# A helical minibinder against guanylate kinase

A glutamate near the end of a helix stood out in the binding site on this eukaryotic guanylate kinase, because it engaged the starting binder through both its side chain and its backbone. Beside it lay a hydrophobic patch formed by helix and loop residues. All structures and binding changes described here were computed rather than measured, and reflect how a structure prediction model judged each variant's interface.

Target sequence: MDVKAESLIPIIITGPSGVGKGTLIDRLRKEFDGSFGHIVSHTTRKPRDGEAHGVHYYFTDIPTMTKEIENGDFIEHANVHGNFYGTSKRALQEVAEKGKICILDIDVQGCESVKKAAIPCKYIFISPPTFETLEKRLIGRGTETEQSLKKRLETAKKEMEYRDMPGFFDHVIVNNVLDVAYDELKQIILPYINYQKSISK

Starting binder, 87 residues: MVITEAEAERIRRLIRKYAKRNGADERVLLELLRHVLEGDQAAYAFFAFILYIRVSAKSPAKLSPEEKELQRLRFELGQRMERAAAQ

Co-folded model of the target and the binder:
């Protein structure tokens, strides 16, 4: 793919829970305010206080979303504790056609779904330095039950197996020192920011 | 280029009309089209994805003449891209 054409396609950023992915993405959005679109996911869970339809989620119900999934309206979807979550094709389209950079924050199963849908994306994995470092970070939060921690660590181990699959991810960024990992992420994203600014002016 | 300049200009006019109606950024869509016309297969896949979503949301009987033209364009451009990749 032409490097400039690559700068027009969506970016997937994934990685194990607790790796610092959210912090890196938030920092990027703050530094380049206005350059990124927000892709609003669908969910079947009820809104919480302060959440609004079309802002935080497109709130829907299980029968409706099941039909939409069957119709192929979603890039990826997951069942999380009896509620569906998903990224619709329309939500991605709405961001992309407005000339904003699309960041998809989805898990590795979502990455497989996007690859199967043949939607071209750049794939970035945020990795802990070691599995043990990730384990220590999750334990240090002090908010997990023993059972919940075990499940998150099992999930993280499987995600790191995807990390190691040849050709699955375009970039693997090791988050050992936050500022270093952020600089690596920024170097990957700067061509997108610069190119899209050059054609949107 | 696989298509004539007259065909390319028709496609550009269609994209501008689409962008105006839908609040899209025509300059980003036209830049993506430029890569498609240069034979970039991934650019075509993403371009087709963006345009196809709007038309696929309707039953065939409810498509406007313009939306039917977009659907034909996607199909025709796809065929030309496949032929170009084969040779």
């Amino acid at each position: 793919m032409d490097v400039k054409a690559e700068s027009l396609i969506p970016i997937i950023i994934t990685g194990p829970s607790g790796v610092g992915k959210g912090t890196l993405i938030d920092r990027l959005r703050k530094e380049f305010d206005g350059s990124f679109g927000h892709i609003v996911s669908h969910t079947t869970r009820k809104p919480r206080d302060g959440e609004a339809h079309g802002v935080h989620y497109y709130f829907t119900d299980i029968p409706t979303m099941t039909k939409e999934i069957e119709n192929g309206d979603f890039i990826e979807h997951a069942n999380v504790h009896g509620n569906f979550y998903g990224t619709s094709k329309r939500a991605l389209q709405e961001v992309a056609e407005k000339g904003k950079i699309c960041i998809l924050d989805i898990d590795v199963q979502g990455c497989e779904s996007v690859k199967k849908a043949a939607i071209p994306c750049k794939y970035i994995f945020i990795s802990p330095p070691t599995f043990e470092t990730l384990e220590k970070r999750l334990i240090g939060r002090g908010t997990e039950t023993e059972q919940s921690l075990k499940k998150r660590l099992e999930t993280a181990k499987k995600e790191m197996e995807y990390r190691d699959m040849p050709g699955f991810f375009d970039h693997v960024i090791v988050n050992n020192v936050l500022d270093v990992a952020y600089d690596e992420l920024k170097q990957i994203i700067l061509p997108y920011i610069n190119y899209q600014k050059s054609i949107s002016k | 280029m696989v298509i004539t300049e007259a065909e390319a200009e028709r496609i550009r006019r269609l994209i501008r009309k689409y962008a105006k109606r839908n609040g899209a950024d025509e300059r980003v869509l036209l830049e993506l089209l430029r890569h498609v016309l240069e034979g970039d297969q991934a650019a075509y896949a993403f371009f087709a994805f963006i345009l196809y979503i709007r038309v696929s949301a309707k039953s065939p009987a409810k498509l406007s003449p313009e939306e039917k033209e977009l659907q034909r364009l996607r199909f025709e451009l796809g065929q030309r891209m496949e032929r170009a990749a084969a040779q």

The glutamate, target Glu97, formed a hydrogen bond with binder Tyr18, a salt bridge with binder Arg54 and a backbone hydrogen bond with binder Asp25. The binder's third helix covered the hydrophobic patch, while its second lay against the target's two terminal segments. Each candidate was made from the reference, the best design up to that point, and compared with it. All substitutions were in the binder.

## The polar rim and the scaffold behind it

The first candidate, Glu31Asn in helix 2, was predicted to weaken binding. Binder Glu31 had hydrogen-bonded to target Tyr195 and rested against both that ring and target Ile199. Asparagine is shorter and uncharged, so it may have been a poorer partner for the tyrosine hydroxyl, although the candidate could not be placed reliably enough to tell.

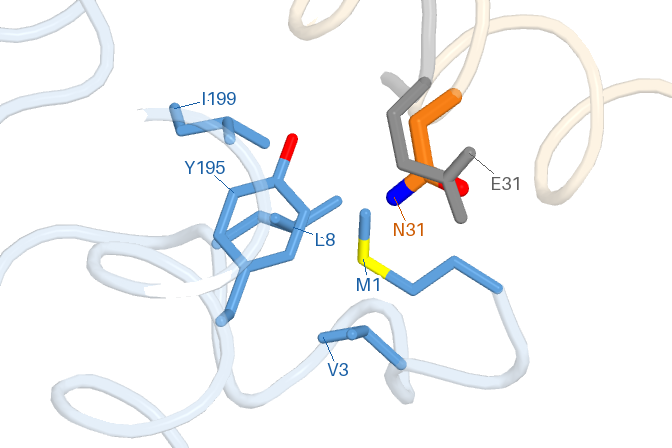
Glu31Asn is shown with the old side chain in gray, the new one in orange, and target residues, including Tyr195 and Ile199, in blue. Dashes in these pictures mark polar contacts in a single prediction; only those that persist from model to model count as bonds in the text.

For Arg27Met in helix 2 combined with Arg54Met in helix 3, the predicted effect was also negative. Binder Arg27 had hydrogen-bonded to the backbone of target Ile199, Ser200 and Lys201, whereas methionine only grazed Ile199. At position 54, the salt bridge to target Glu97 gave way to packing against Gln93, and binder Gly23 also lost its hydrogen bond to target Lys98. Methionine keeps much of arginine's length but lacks its charge and hydrogen-bond donors, so either substitution could have been responsible.

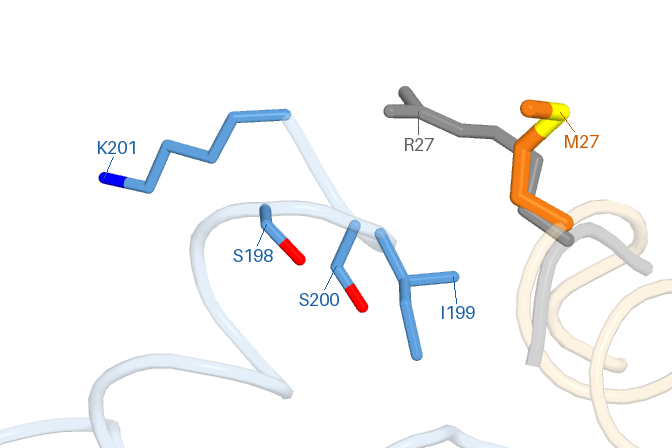
Arg27Met is shown beside target Ser198, Ile199, Ser200 and Lys201.

Gln71Tyr, in helix 4, was predicted to strengthen binding greatly, and this candidate became the reference. Neither side chain made a lasting contact with the target. Elsewhere, binder Arg34 gained a salt bridge with target Asp2, and binder Arg34 and His35 both gained hydrogen bonds to the backbone of target Val3. Binder Arg27 and Val28 let go of target Ser200 and Ile199, respectively. The tyrosine may have altered how the helical bundle settled, but such an indirect effect remained an inference.

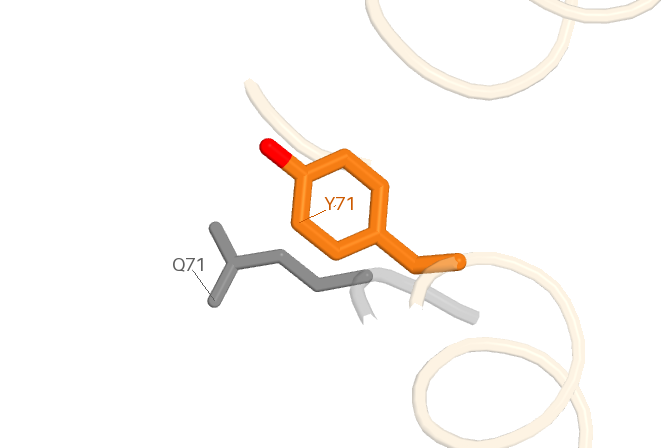
Gln71Tyr is shown with no target residue near enough to be drawn.

Pairing Leu32Glu in helix 2 with Ile53Gln in helix 3 was predicted to be very harmful. Binder Leu32 had lain against target Leu8, and binder Ile53 against target Lys89, Arg90 and Gln93. The candidate had no dependable modelled placement. Burying a carboxylate beside a leucine is usually costly, but both substitutions made nonpolar contact residues polar, and their effects could not be separated.

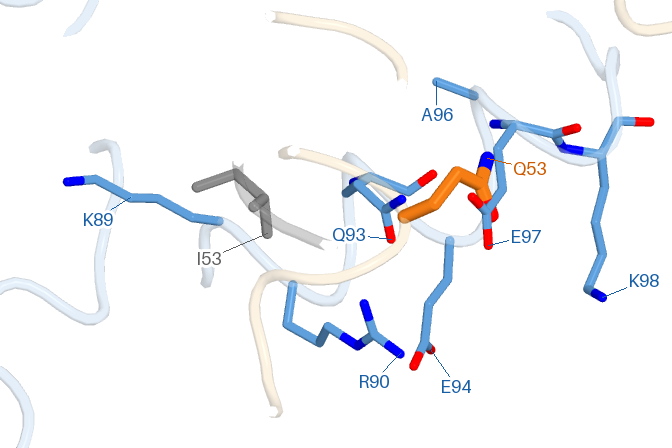
Ile53Gln is shown near target Lys89, Arg90 and Gln93, with the candidate superimposed on the earlier design's pose.

Lys17Arg, in helix 1, had a strongly negative predicted effect. The substitution preserved the positive charge, and neither residue held a steady contact with the target. The only contact change was that binder Val28 came to rest against target Tyr195, which did not explain the result.

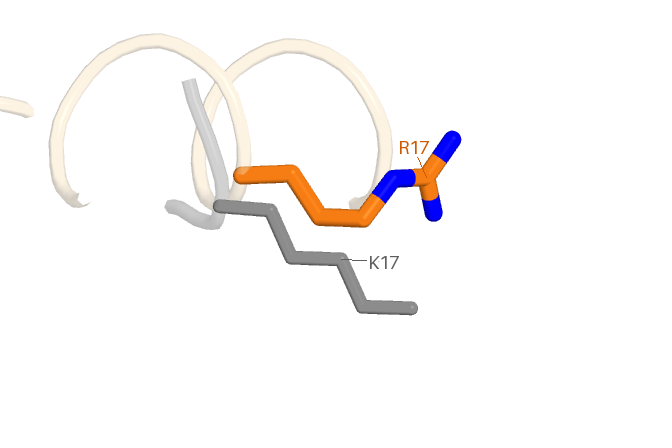
Lys17Arg is shown without target residues, as none lay close enough.

The candidate carrying Arg27Glu and Ile53Val was predicted to weaken binding. Binder Glu27 still touched target Ile199 but lost arginine's hydrogen bond to its backbone, as expected of a carboxylate, which has no hydrogen to donate. Binder Val53 kept the same target neighbours, Lys89, Arg90 and Gln93, with a smaller side chain, while the backbone of binder Ile50 lost its hydrogen bond to target Gln93. Both the missing bonds and thinner packing may have contributed.

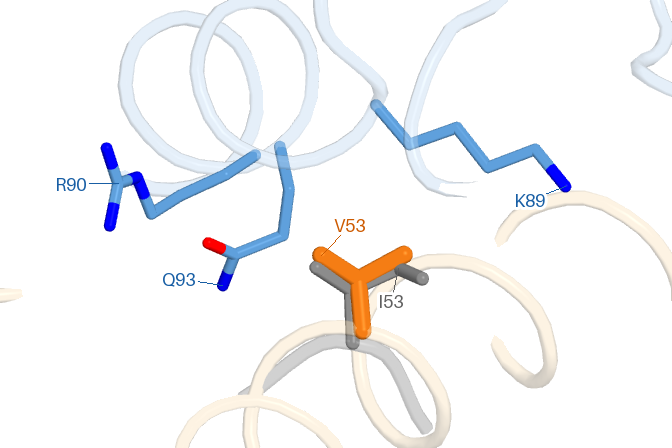
Ile53Val is shown against target Lys89, Arg90 and Gln93.

Asp25Asn, in the loop between helices 1 and 2, was predicted to be harmless but of no clear benefit, and it was not adopted. Both residues paired with the backbone of target Glu97 and leaned on Lys98. A bond between backbones needs no particular side-chain charge, which probably explained the tolerance. Nearby, binder Arg27 exchanged its hydrogen bond to target Ile199 for bonds to Tyr195 and Ser198, and binder Val28 met target Tyr195.

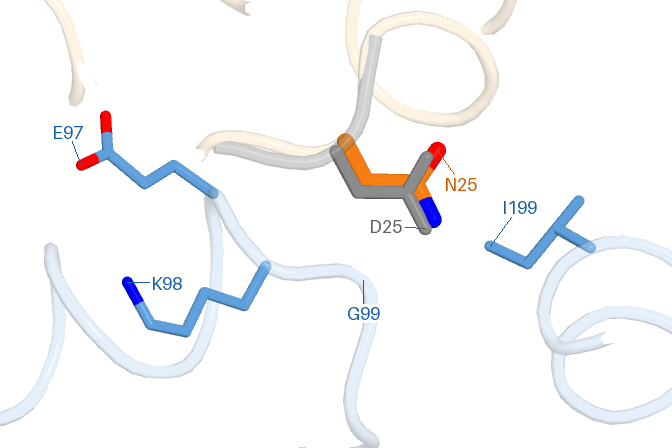
Asp25Asn is shown with target Glu97, Lys98, Gly99 and Ile199.

## The hydrophobic patch and the adjoining helix

Phe46Met, in helix 3, was predicted to weaken binding sharply. The phenylalanine ring had spanned target Ile9, Pro10, Ala96 and Pro120, whereas methionine reached only the prolines. Binder Val28 also drew away from target Gly99. A broad, rigid ring apparently bridged these separate stretches of the target chain better than a narrow, flexible side chain could.

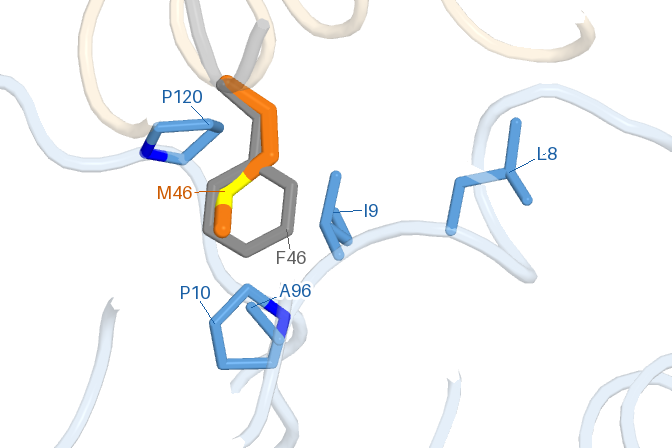
Phe46Met is shown among target Leu8, Ile9, Pro10, Ala96 and Pro120.

Combining Ile53Gln with Arg54Tyr gave a large negative predicted effect. Binder Gln53 retained target Lys89 and Gln93 but lost Arg90. Binder Tyr54 lay against target Arg90 and Gln93, removing a close approach of positive charges with Arg90 but also the salt bridge to Glu97. The new packing seemingly did not repay the losses, though neither substitution was tested alone.

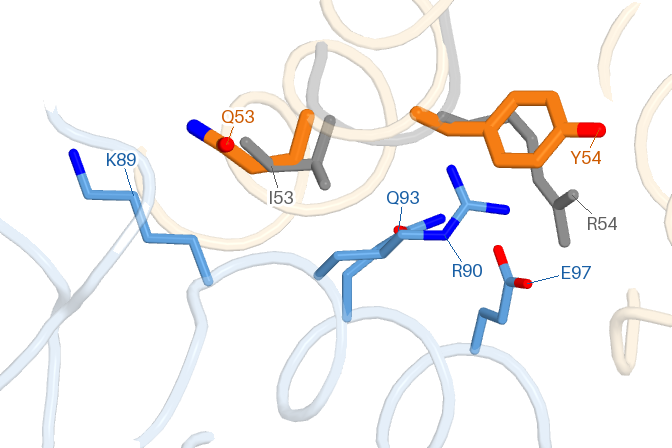
Ile53Gln and Arg54Tyr are shown with target Lys89, Arg90, Gln93 and Glu97.

Arg27Phe together with Phe46Leu was predicted to be highly harmful. The modelled complex was too uncertain for new contacts to be assigned. Phenylalanine at position 27 could not supply arginine's hydrogen bond to the backbone of target Ile199, and leucine at position 46 offered less surface to the patch around target Pro10. Either loss might have mattered.

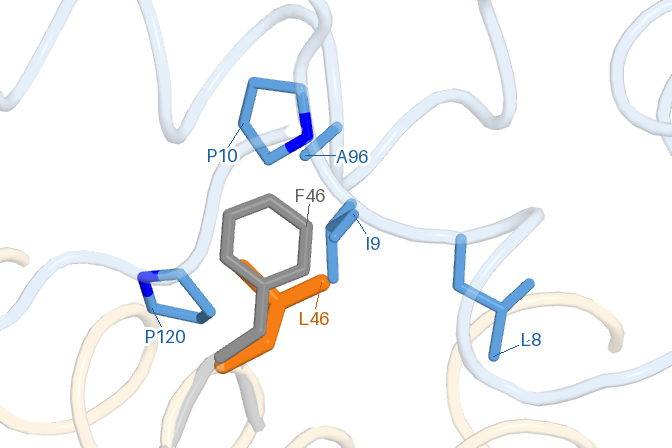
Phe46Leu is shown beside target Leu8, Ile9, Pro10, Ala96 and Pro120.

With Tyr18Phe in helix 1 and Ala57Gly in helix 3, the predicted effect was strongly negative. Removing the hydroxyl from binder Tyr18 removed its hydrogen bond to target Glu97 and left the ring without a steady partner. Binder position 57 brushed target Arg90 both before and after, and the backbone of binder Ile53 gained a hydrogen bond to that arginine. The lost bond to the glutamate was one plausible cause, and glycine's tendency to loosen helices was another.

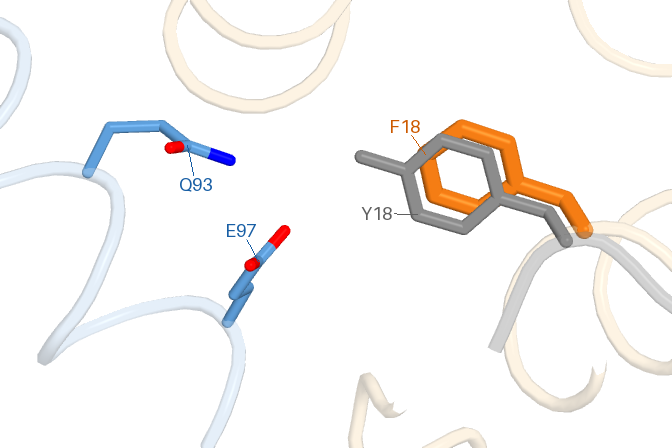
Tyr18Phe is shown near target Gln93 and Glu97.

Phe46Ile was predicted to weaken binding severely. The ring's contacts with target Ile9, Pro10, Ala96 and Pro120 were replaced by no trustworthy arrangement of the two proteins. Isoleucine is hydrophobic, but it is shorter and branches close to the backbone. As with methionine, the result suggested that the patch required reach and shape as well as nonpolar character.

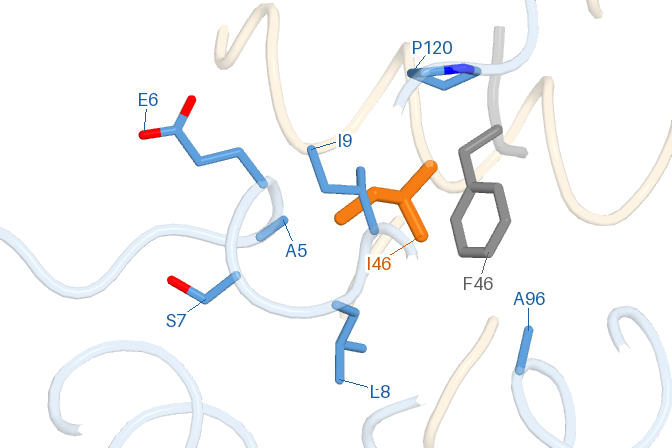
Phe46Ile is shown with target residues including Leu8, Ile9, Ala96 and Pro120.

## The margins of the patch and the binder loop

Ala43Phe, early in helix 3, was predicted to be very harmful. The alanine had made only glancing contact with target Ala5, and the candidate's position on the target was uncertain. There may have been too little room for a ring, since a light contact does not necessarily mark an empty pocket.

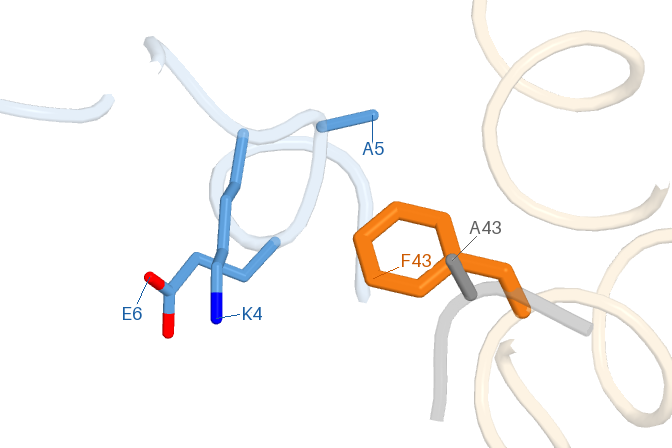
Ala43Phe is shown next to target Lys4, Ala5 and Glu6.

Asp25Asn combined with Leu51Ile in helix 3 was predicted to be helpful, and both substitutions passed into the new reference. Binder Asn25 preserved the contacts with target Glu97 and Lys98, and binder Arg27 again shifted its hydrogen bonding from target Ile199 to Tyr195 and Ser198. Neither residue at position 51 steadily touched the target. Because Asp25Asn alone had been neutral, the gain appeared to depend on Leu51Ile, by itself or with the asparagine, perhaps through packing within the binder.

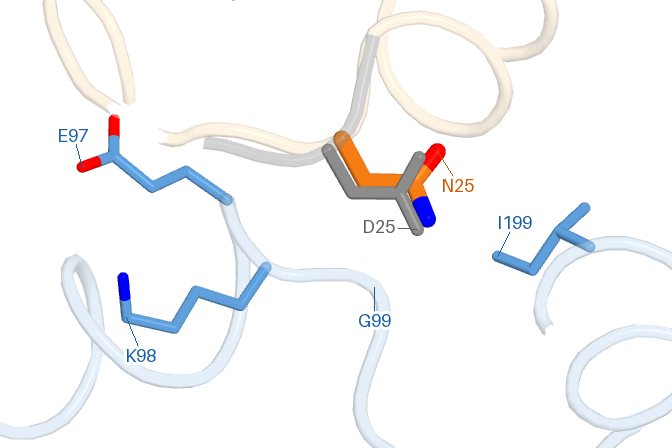
Asp25Asn is shown in this candidate alongside target Glu97, Lys98, Gly99 and Ile199.

For Ala42Leu, near the start of helix 3, the predicted effect was large and negative. Alanine had lightly touched target Ile9 and Pro120, whereas leucine lay against target Val3. The backbone hydrogen bond from binder Ile50 to target Gln93 also disappeared. The change of partners suggested that the bulkier side chain had displaced the binder.

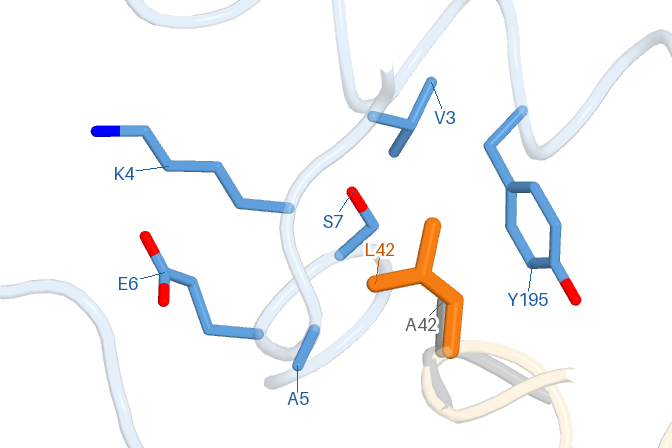
Ala42Leu is shown near target Val3, Lys4 and Ala5, with the old binder superimposed on the new pose.

## The interface as a whole

The best design of the series carried Asp25Asn, Leu51Ile and Gln71Tyr, and was predicted to bind far more strongly than the starting binder.

Final sequence: MVITEAEAERIRRLIRKYAKRNGANERVLLELLRHVLEGDQAAYAFFAFIIYIRVSAKSPAKLSPEEKELYRLRFELGQRMERAAAQ

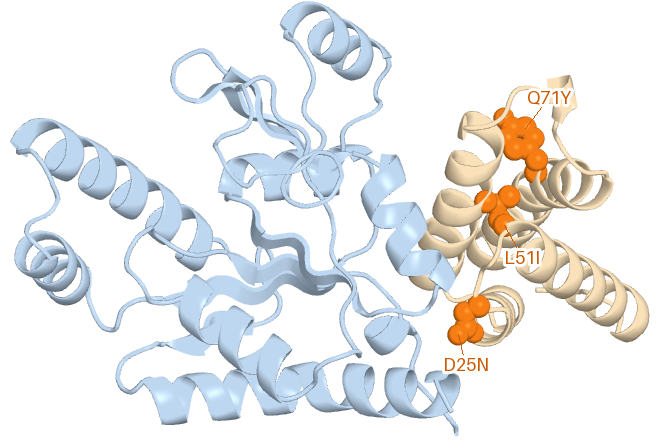
The final complex is shown with the target in pale blue, the binder in pale orange, and the side chains that differ from the start as orange spheres.

The predictions favored a binder with a hydrophobic face on helix 3. The clearest preference was for phenylalanine at position 46, over target Leu8, Ile9, Pro10, Ala96 and Pro120. Binder Phe49, Ile50 and Ile53 extended this face along the target helix, and binder Leu32 covered target Leu8, although none of these was varied alone.

Around that face, the favored design offered polar partners: Tyr18, Arg54 and the backbone of Asn25 for target Glu97; Arg27 and Glu31 for the target's C-terminal helix; and Arg34 and His35 for its N-terminal segment. Support for binder Tyr18, Arg27 and Arg54 came only from paired substitutions. Away from the interface, the predictions preferred Tyr71, Lys17 and, alongside Asn25, Ile51 in the binder.

The predictions argued against replacing the ring at binder position 46 with a nonaromatic side chain, making positions 32 and 53 polar together, or stripping hydrogen-bonding groups from the rim. At positions 42 and 43, they favored small alanines over the bulky residues tried.